The starting design was a 76-residue helical minibinder, modeled with its second and third helices lying against a glutaredoxin from Spirochaetota.

Target: MNFADLPFERKIGQKSDRNIVVYALSTCGFCKKAMSFLDEEGFSYSYIHVDKIPLETKNELKKELKEKFNENVAFPFAIFDDQEHLVGFIRPDWERTLGLEKR

Starting binder: SEELEEEIEKNLKLMRKALKYLKKRAYDKEYRDAYIQLRSLLRQYKRLVRRGDTDKSVREDIMNQAQWIARRYMNQ

The predicted pose of the binder on its target:
Amino acid sequence: MNFADLPFERKIGQKSDRNIVVYALSTCGFCKKAMSFLDEEGFSYSYIHVDKIPLETKNELKKELKEKFNENVAFPFAIFDDQEHLVGFIRPDWERTLGLEKR
Amino acid sequence: SEELEEEIEKNLKLMRKALKYLKKRAYDKEYRDAYIQLRSLLRQYKRLVRRGDTDKSVREDIMNQAQWIARRYMNQ
């Protein structure tokens, strides 16, 4: 499946230097926390609620994510620059990945 | 089916055990957030069971989320 055809939504912030993609469930509290964090920090990102796409598409997507990242899919499943990934929302991990460590 | 009922009972036991563990530690904000998320997952799962809903994909999503929470906060 070509991921570019999925109905991603776009959020625009002042920081667009990273390609951030968030796979989410619409009722997931961790997903809301992660995207609120991105909003607060001013990052641009794309997201999709996988519980709102056809079941066959959802299953194919989960299979491809699991294979590409060697990771059981749980949400949010976030991909950074098509290479790094994070699962769930652990604020220090997100801060480190996005270069927000204090200096 | 009998296999489905056993799966459901095993999954409920896992989530309840994890929920009890997290509740004791909910004075810490990260553990409290995890507790709230897992409690919501348990409620969703029980609703599916009561309605006779056997949608495997939804059950799998709930259990993957619950297992992720348990691994992150109970077995570190």
């Amino acid at each position: 499946m070509n991921f570019a055809d999925l109905p991603f939504e776009r959020k625009i912030g002042q920081k667009s230097d990273r390609n951030i993609v968030v796979y989410a469930l619409s009722t997931c509290g961790f997903c809301k926390k992660a995207m609120s964090f991105l909003d607060e920090e001013g990052f641009s990102y794309s997201y999709i609620h996988v519980d709102k796409i056809p079941l066959e598409t959802k299953n194919e997507l989960k299979k491809e994510l699991k294979e590409k990242f060697n990771e059981n899919v749980a949400f949010p499943f976030a991909i950074f620059d098509d290479q790094e990934h994070l699962v769930g929302f652990i604020r220090p991990d997100w801060e480190r990945t996005l270069g927000l460590e204090k200096r | 089916s009998e296999e489905l009922e056993e799966e459901i009972e095993k999954n409920l036991k896992l989530m309840r055990k994890a929920l009890k563990y997290l509740k004791k530690r909910a004075y810490d904000k990260e553990y409290r957030d995890a507790y709230i998320q897992l409690r919501s997952l348990l409620r969703q799962y029980k609703r599916l069971v009561r309605r006779g809903d056997t949608d495997k994909s939804v059950r799998e999503d709930i259990m993957n989320q619950a297992q992720w929470i348990a691994r992150r906060y109970m077995n570190q």

Helix 2 of the binder met the target's Gly29, Phe30 and Lys33. Helix 3 ran from the target's Lys58 and Lys62, past the loop bearing Phe75, to a largely nonpolar patch around Val87 and Ile90. All structures and binding effects described here were computed, and none was tested experimentally.

## Variant 1: Q37E

The binder's Gln37 lay against the target's Gly29 and Phe30, hydrogen bonding to the Gly29 backbone. With glutamate there, predicted affinity rose sharply, and this became the best design so far. Glu37 kept the hydrogen bond and the Phe30 contact. Its negative charge probably suited the start of this target helix, where backbone NH groups are typically exposed.

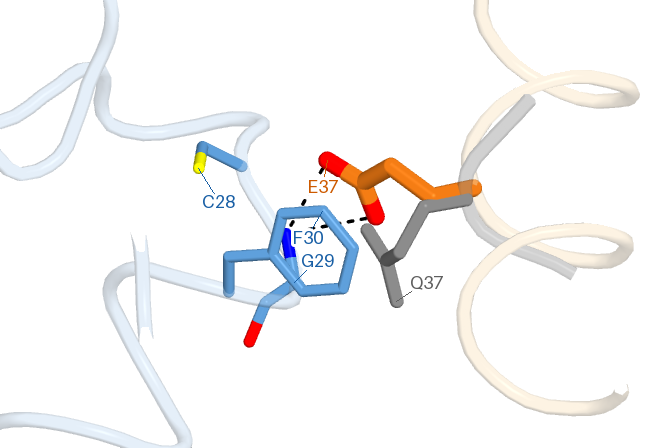
Q37E beside target Cys28, Gly29 and Phe30, with the old side chain gray, the new one orange and target residues blue. Here and below, any dashes link polar atoms that lie close in one sampled model; only those that persist from model to model count as bonds in the text.

## Variant 2: D33V and D61E

Both binder aspartates formed salt bridges, Asp33 with target Lys33 and Asp61 with target Lys58 and Lys62. Predicted affinity fell steeply, and no reliable binding arrangement emerged. Valine removed a charge and glutamate extended one outward, so either could have been responsible.

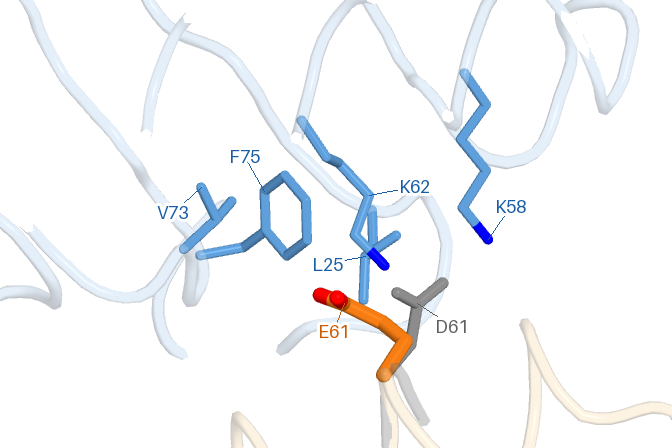
D61E overlaid on the earlier pose, near target Lys58 and Lys62.

## Variant 3: N64D

Binder Asn64 hydrogen bonded to the backbone of target Val73. The edit was expected to reduce affinity. Asp64 paired with target Lys62 instead, and binder Ser57 lost its hydrogen bond to target Lys58. The new salt bridge apparently did not repay those losses.

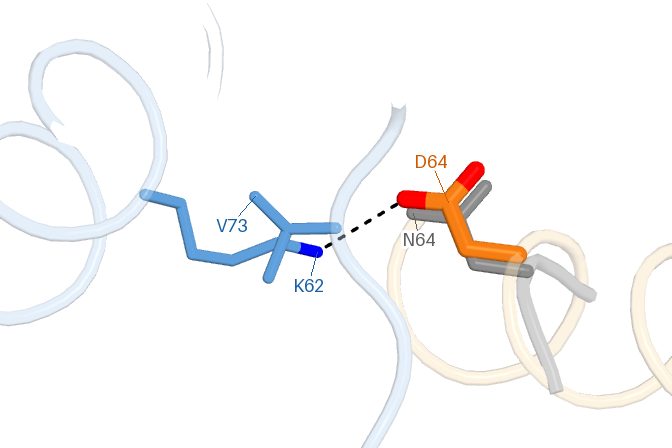
N64D with target Lys62 and Val73.

## Variant 4: R72K

The binder's Arg72 rested on target Ile90. Lysine lowered predicted affinity. It still reached Ile90, although binder Gln65 lost contact with target Ala74. Arginine's broad, flat tip may have covered this surface better.

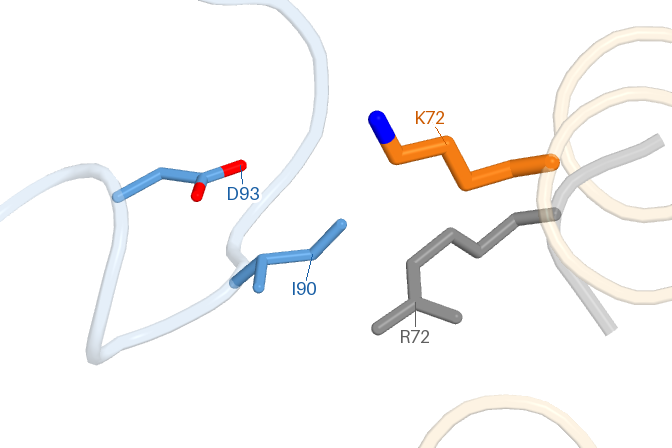
R72K near target Ile90 and Asp93.

## Variant 5: E37Q and W68R

Binder Glu37 bonded to the target's Gly29 backbone, while Trp68 nestled among target Phe30, Ala74, Val87, Gly88 and Ile90. The pair was expected to reduce affinity greatly, and the binder could not be placed with confidence. The starting design had docked with Gln37, which implicated the charged arginine on a nonpolar patch.

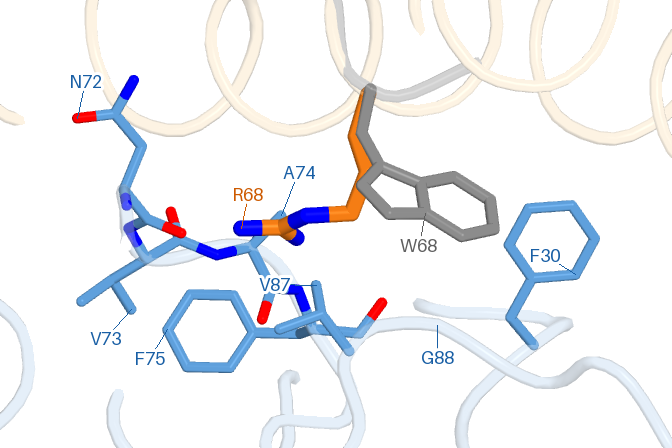
W68R superimposed on the earlier pose, among target Phe30, Ala74, Val87 and Gly88.

## Variant 6: E37F and W68V

These edits replaced the same backbone-binding glutamate and patch-covering tryptophan of the binder with hydrophobic residues. A large fall in predicted affinity followed, without a dependable pose. Phenylalanine cannot make the glutamate's hydrogen bond and valine is much smaller than tryptophan, so both plausibly contributed.

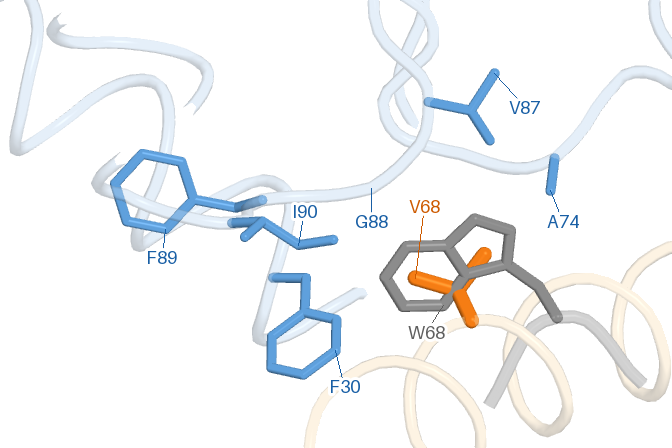
W68V with target Phe30, Ala74, Val87 and Ile90.

## Variant 7: E37L and N64V

Binder Glu37 and Asn64 bonded to the target backbone at Gly29 and Val73, respectively. Predicted affinity dropped heavily, and the modeled placement was uncertain. Neither new side chain could hydrogen bond, a likely cost that could not be apportioned between them.

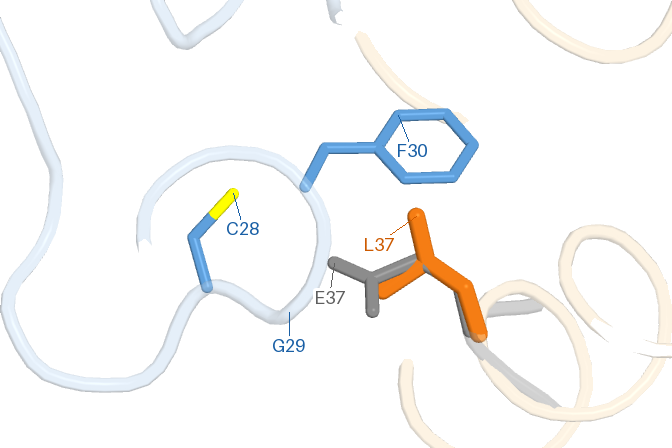
E37L beside target Cys28, Gly29 and Phe30.

## Variant 8: D61P

The binder's Asp61 bridged target Lys58 and Lys62. Proline was expected to reduce affinity severely, and it yielded no trustworthy pose. Besides removing the charge, it probably distorted helix 3, since proline lacks the backbone NH that a helix relies on.

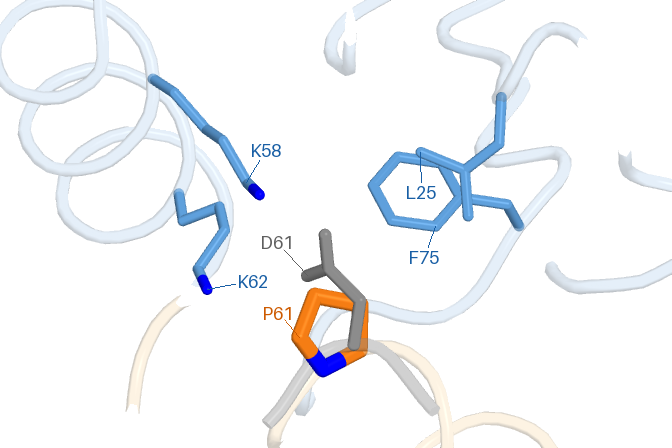
D61P near target Leu25, Lys58, Lys62 and Phe75.

## Variant 9: D33R and W68F

Binder Asp33 paired with target Lys33, and Trp68 spanned the patch from target Phe30 to Ile90. Predicted affinity fell a long way. Arg33 touched target Phe30, Lys33 and Phe89, but gave up the salt bridge and approached the positive target Arg91. Phe68 no longer reached Ile90. Repulsion and reduced coverage could both have mattered.

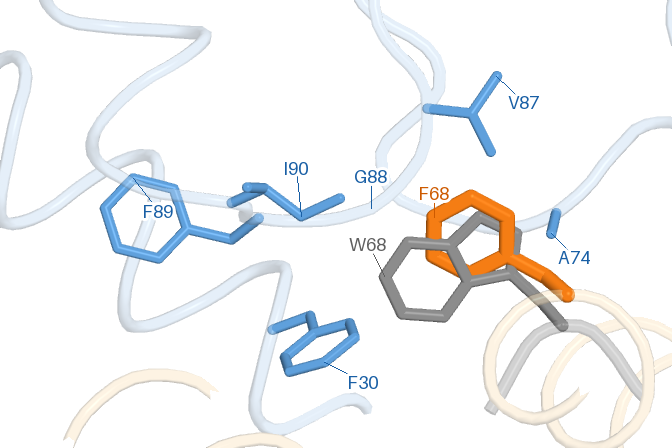
W68F, modeled together with D33R, among target Phe30, Val87, Phe89 and Ile90.

## Variant 10: W68F

Here only binder Trp68, spanning that same patch, was replaced. Predicted affinity fell, though less than with D33R included, suggesting that the arginine had added a penalty. Phe68 retained target Ala74, Val87 and Gly88 but missed Phe30 and Ile90, and binder Asp33 lost its salt bridge. A single ring seemed too small for the site.

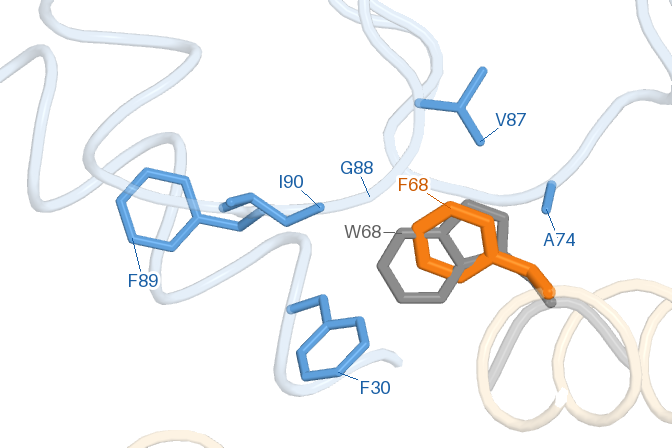
W68F alone, with target Phe30, Ala74, Val87 and Ile90.

## Variant 11: R72L

Binder Arg72 lay on target Ile90, a hydrophobic neighbor. Leucine was expected to reduce affinity markedly. It still touched Ile90, so the contacts did not explain the loss. Since lysine had also fallen short, neither charge nor nonpolar packing alone seemed to replace arginine.

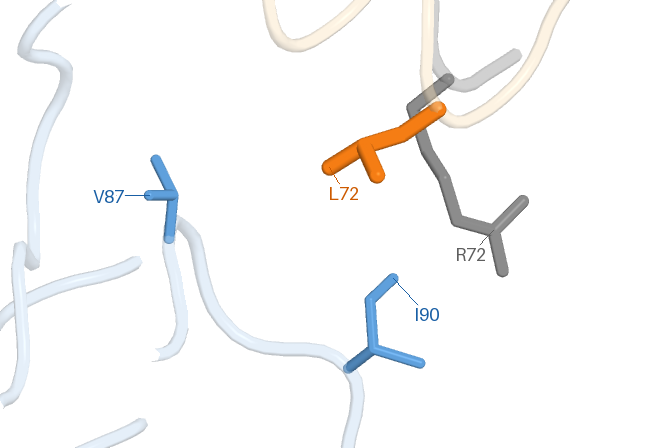
R72L beside target Val87 and Ile90.

## Variant 12: V49A and Q65N

Binder Val49 had no consistent target contact, whereas Gln65 touched target Ala74 and Phe75 and bonded to the Phe75 backbone. Predicted affinity rose, making this the best design so far. Ala49 likewise had no regular partner, and Asn65 kept both Phe75 interactions.

Binder Glu37 added a bond to the target's Phe30 backbone, and Gln44 gained one to the target's Thr27 backbone, while Asn64 lost its bond to target Val73. The shorter side chains may have let the helices settle differently, but neither edit was tried alone.

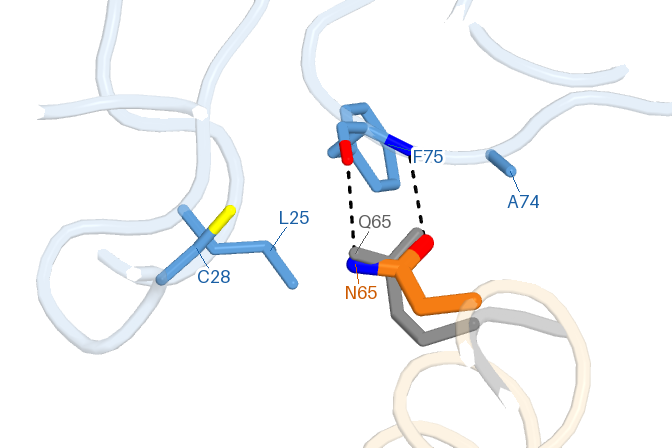
Q65N with target Leu25, Cys28, Ala74 and Phe75.

## Variant 13: E37K

Binder Glu37 now bonded to the backbone of both target Gly29 and Phe30. Reversing its charge sent predicted affinity sharply down. Lys37 kept only packing against Phe30, and the binder shifted, gaining contacts at target Pro92 and Arg96 but losing its bonds to Thr27 and Lys33. This supported the idea that the site preferred a negatively charged hydrogen bond acceptor.

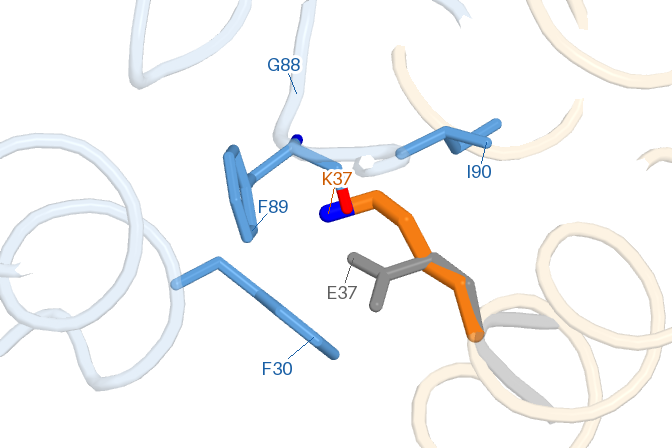
E37K near target Phe30 and Ile90, with the earlier binder overlaid on the new pose.

## Variant 14: S57K and D61W

Binder Ser57 hydrogen bonded to target Lys58, while Asp61 touched target Leu25 and bridged Lys58 and Lys62. Together the edits were expected to reduce affinity substantially. Trp61 leaned on target Leu25, Val50, Lys58 and Phe75, and Lys57 bonded to target Asn59 but sat near Lys62. Lost salt bridges and added repulsion probably outweighed the extra packing.

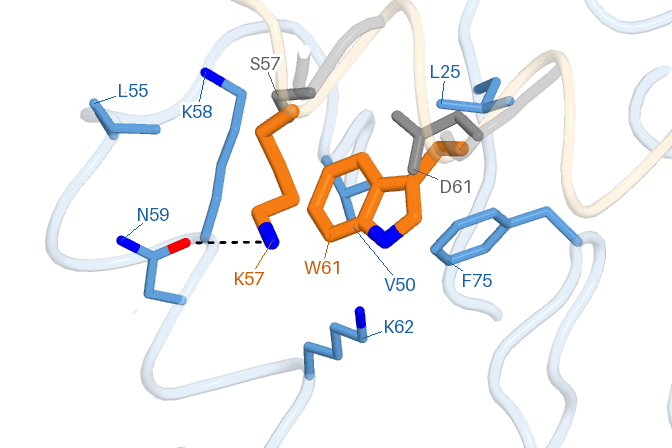
S57K and D61W among target Leu25, Lys58, Asn59, Lys62 and Phe75.

## Variant 15: D33E and Y73F

The binder's Asp33 formed a salt bridge with target Lys33, and Tyr73 only grazed target Ile90. This pair was expected to enhance affinity and was carried forward. Glu33 preserved the bridge, Phe73 settled against Ile90, and binder Glu30 reached target Pro92, although Trp68 lost contact with target Phe30. Removing the hydroxyl may have suited the nonpolar surface, but the longer acid could also have helped.

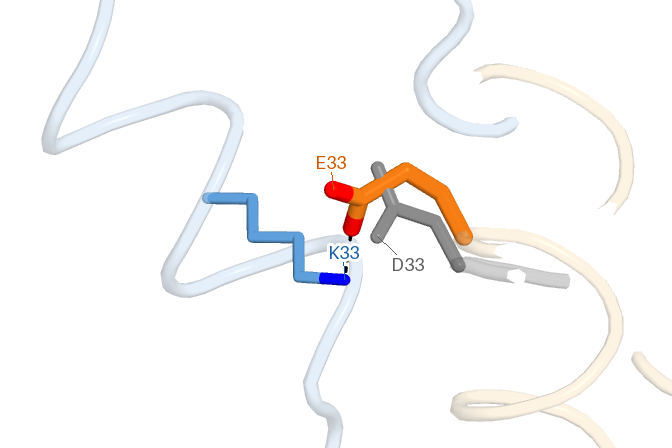
D33E facing target Lys33.

## Variant 16: N64M

By now binder Asn64 merely brushed target Lys62, Val73 and Ala74. Methionine left predicted affinity essentially unchanged and was not kept. It touched target Asn72, and with the earlier backbone bond already gone, there was probably little to lose.

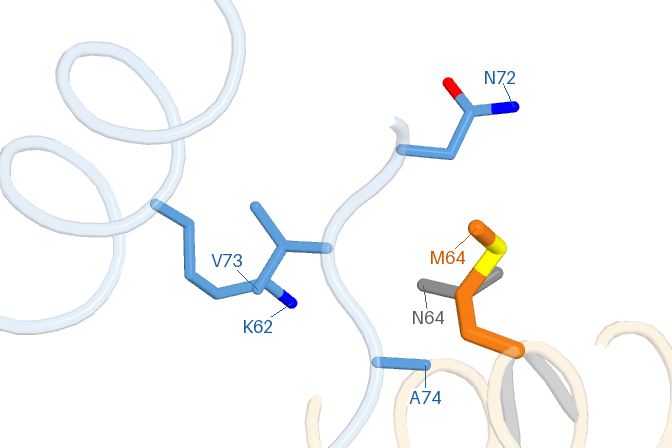
N64M near target Lys62, Asn72, Val73 and Ala74.

## Variant 17: D61S

Binder Asp61 still contacted target Leu25 and both lysines, Lys58 and Lys62. With serine, predicted affinity fell steeply. Ser61 managed a hydrogen bond to Lys58, and binder Asn65 stopped packing against target Phe75. A neutral hydroxyl apparently could not replace the carboxylate between the lysines.

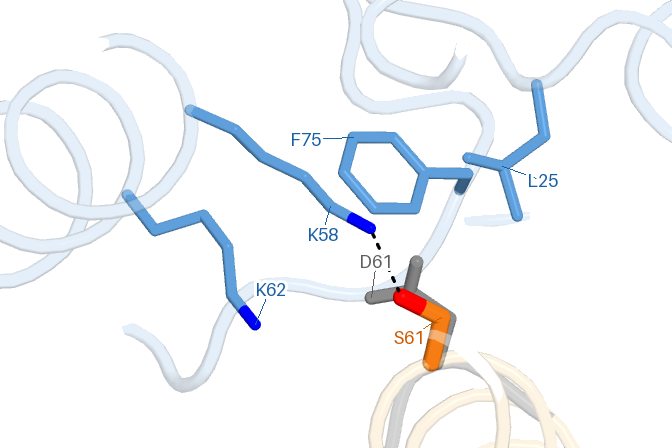
D61S with target Leu25, Lys58, Lys62 and Phe75.

## What this target wants

The best design overall was variant 15, carrying D33E, Q37E, V49A, Q65N and Y73F. Its interface was modeled confidently, and its predicted affinity was far above that of the start.

Final binder: SEELEEEIEKNLKLMRKALKYLKKRAYDKEYREAYIELRSLLRQYKRLARRGDTDKSVREDIMNNAQWIARRFMNQ

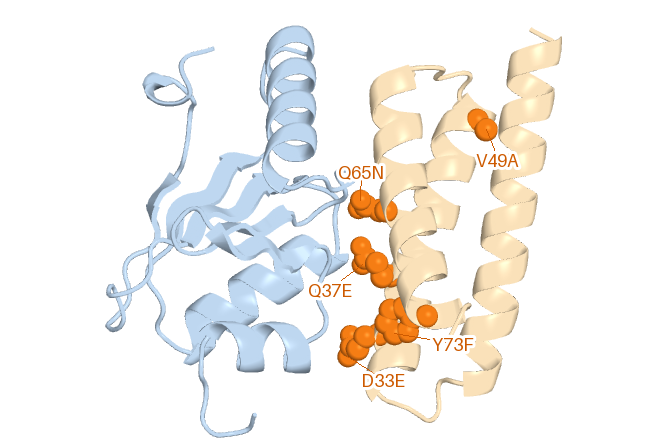
The final complex, with the target pale blue, the binder pale orange and side chains differing from the start as orange spheres.

The predictions favored three acidic anchors on the binder: Glu37 at the backbone of target Gly29 and Phe30, Asp61 between target Lys58 and Lys62, and an acid at position 33 facing target Lys33. They also favored the broad ring of Trp68 on the nonpolar patch, with Arg72 against target Ile90. Binder Asn65, bonding to the target's Phe75 backbone, and Phe73, beside Ile90, belonged to favorable pairs, though their individual worth remained unknown.

The models argued against positive or nonpolar replacements for the acidic anchors, proline within helix 3, a smaller or charged residue at binder position 68, and lysine or leucine at 72. Binder position 64 tolerated methionine once its backbone bond was gone, whereas aspartate had been disfavored earlier, so an extra salt bridge did not guarantee a predicted gain.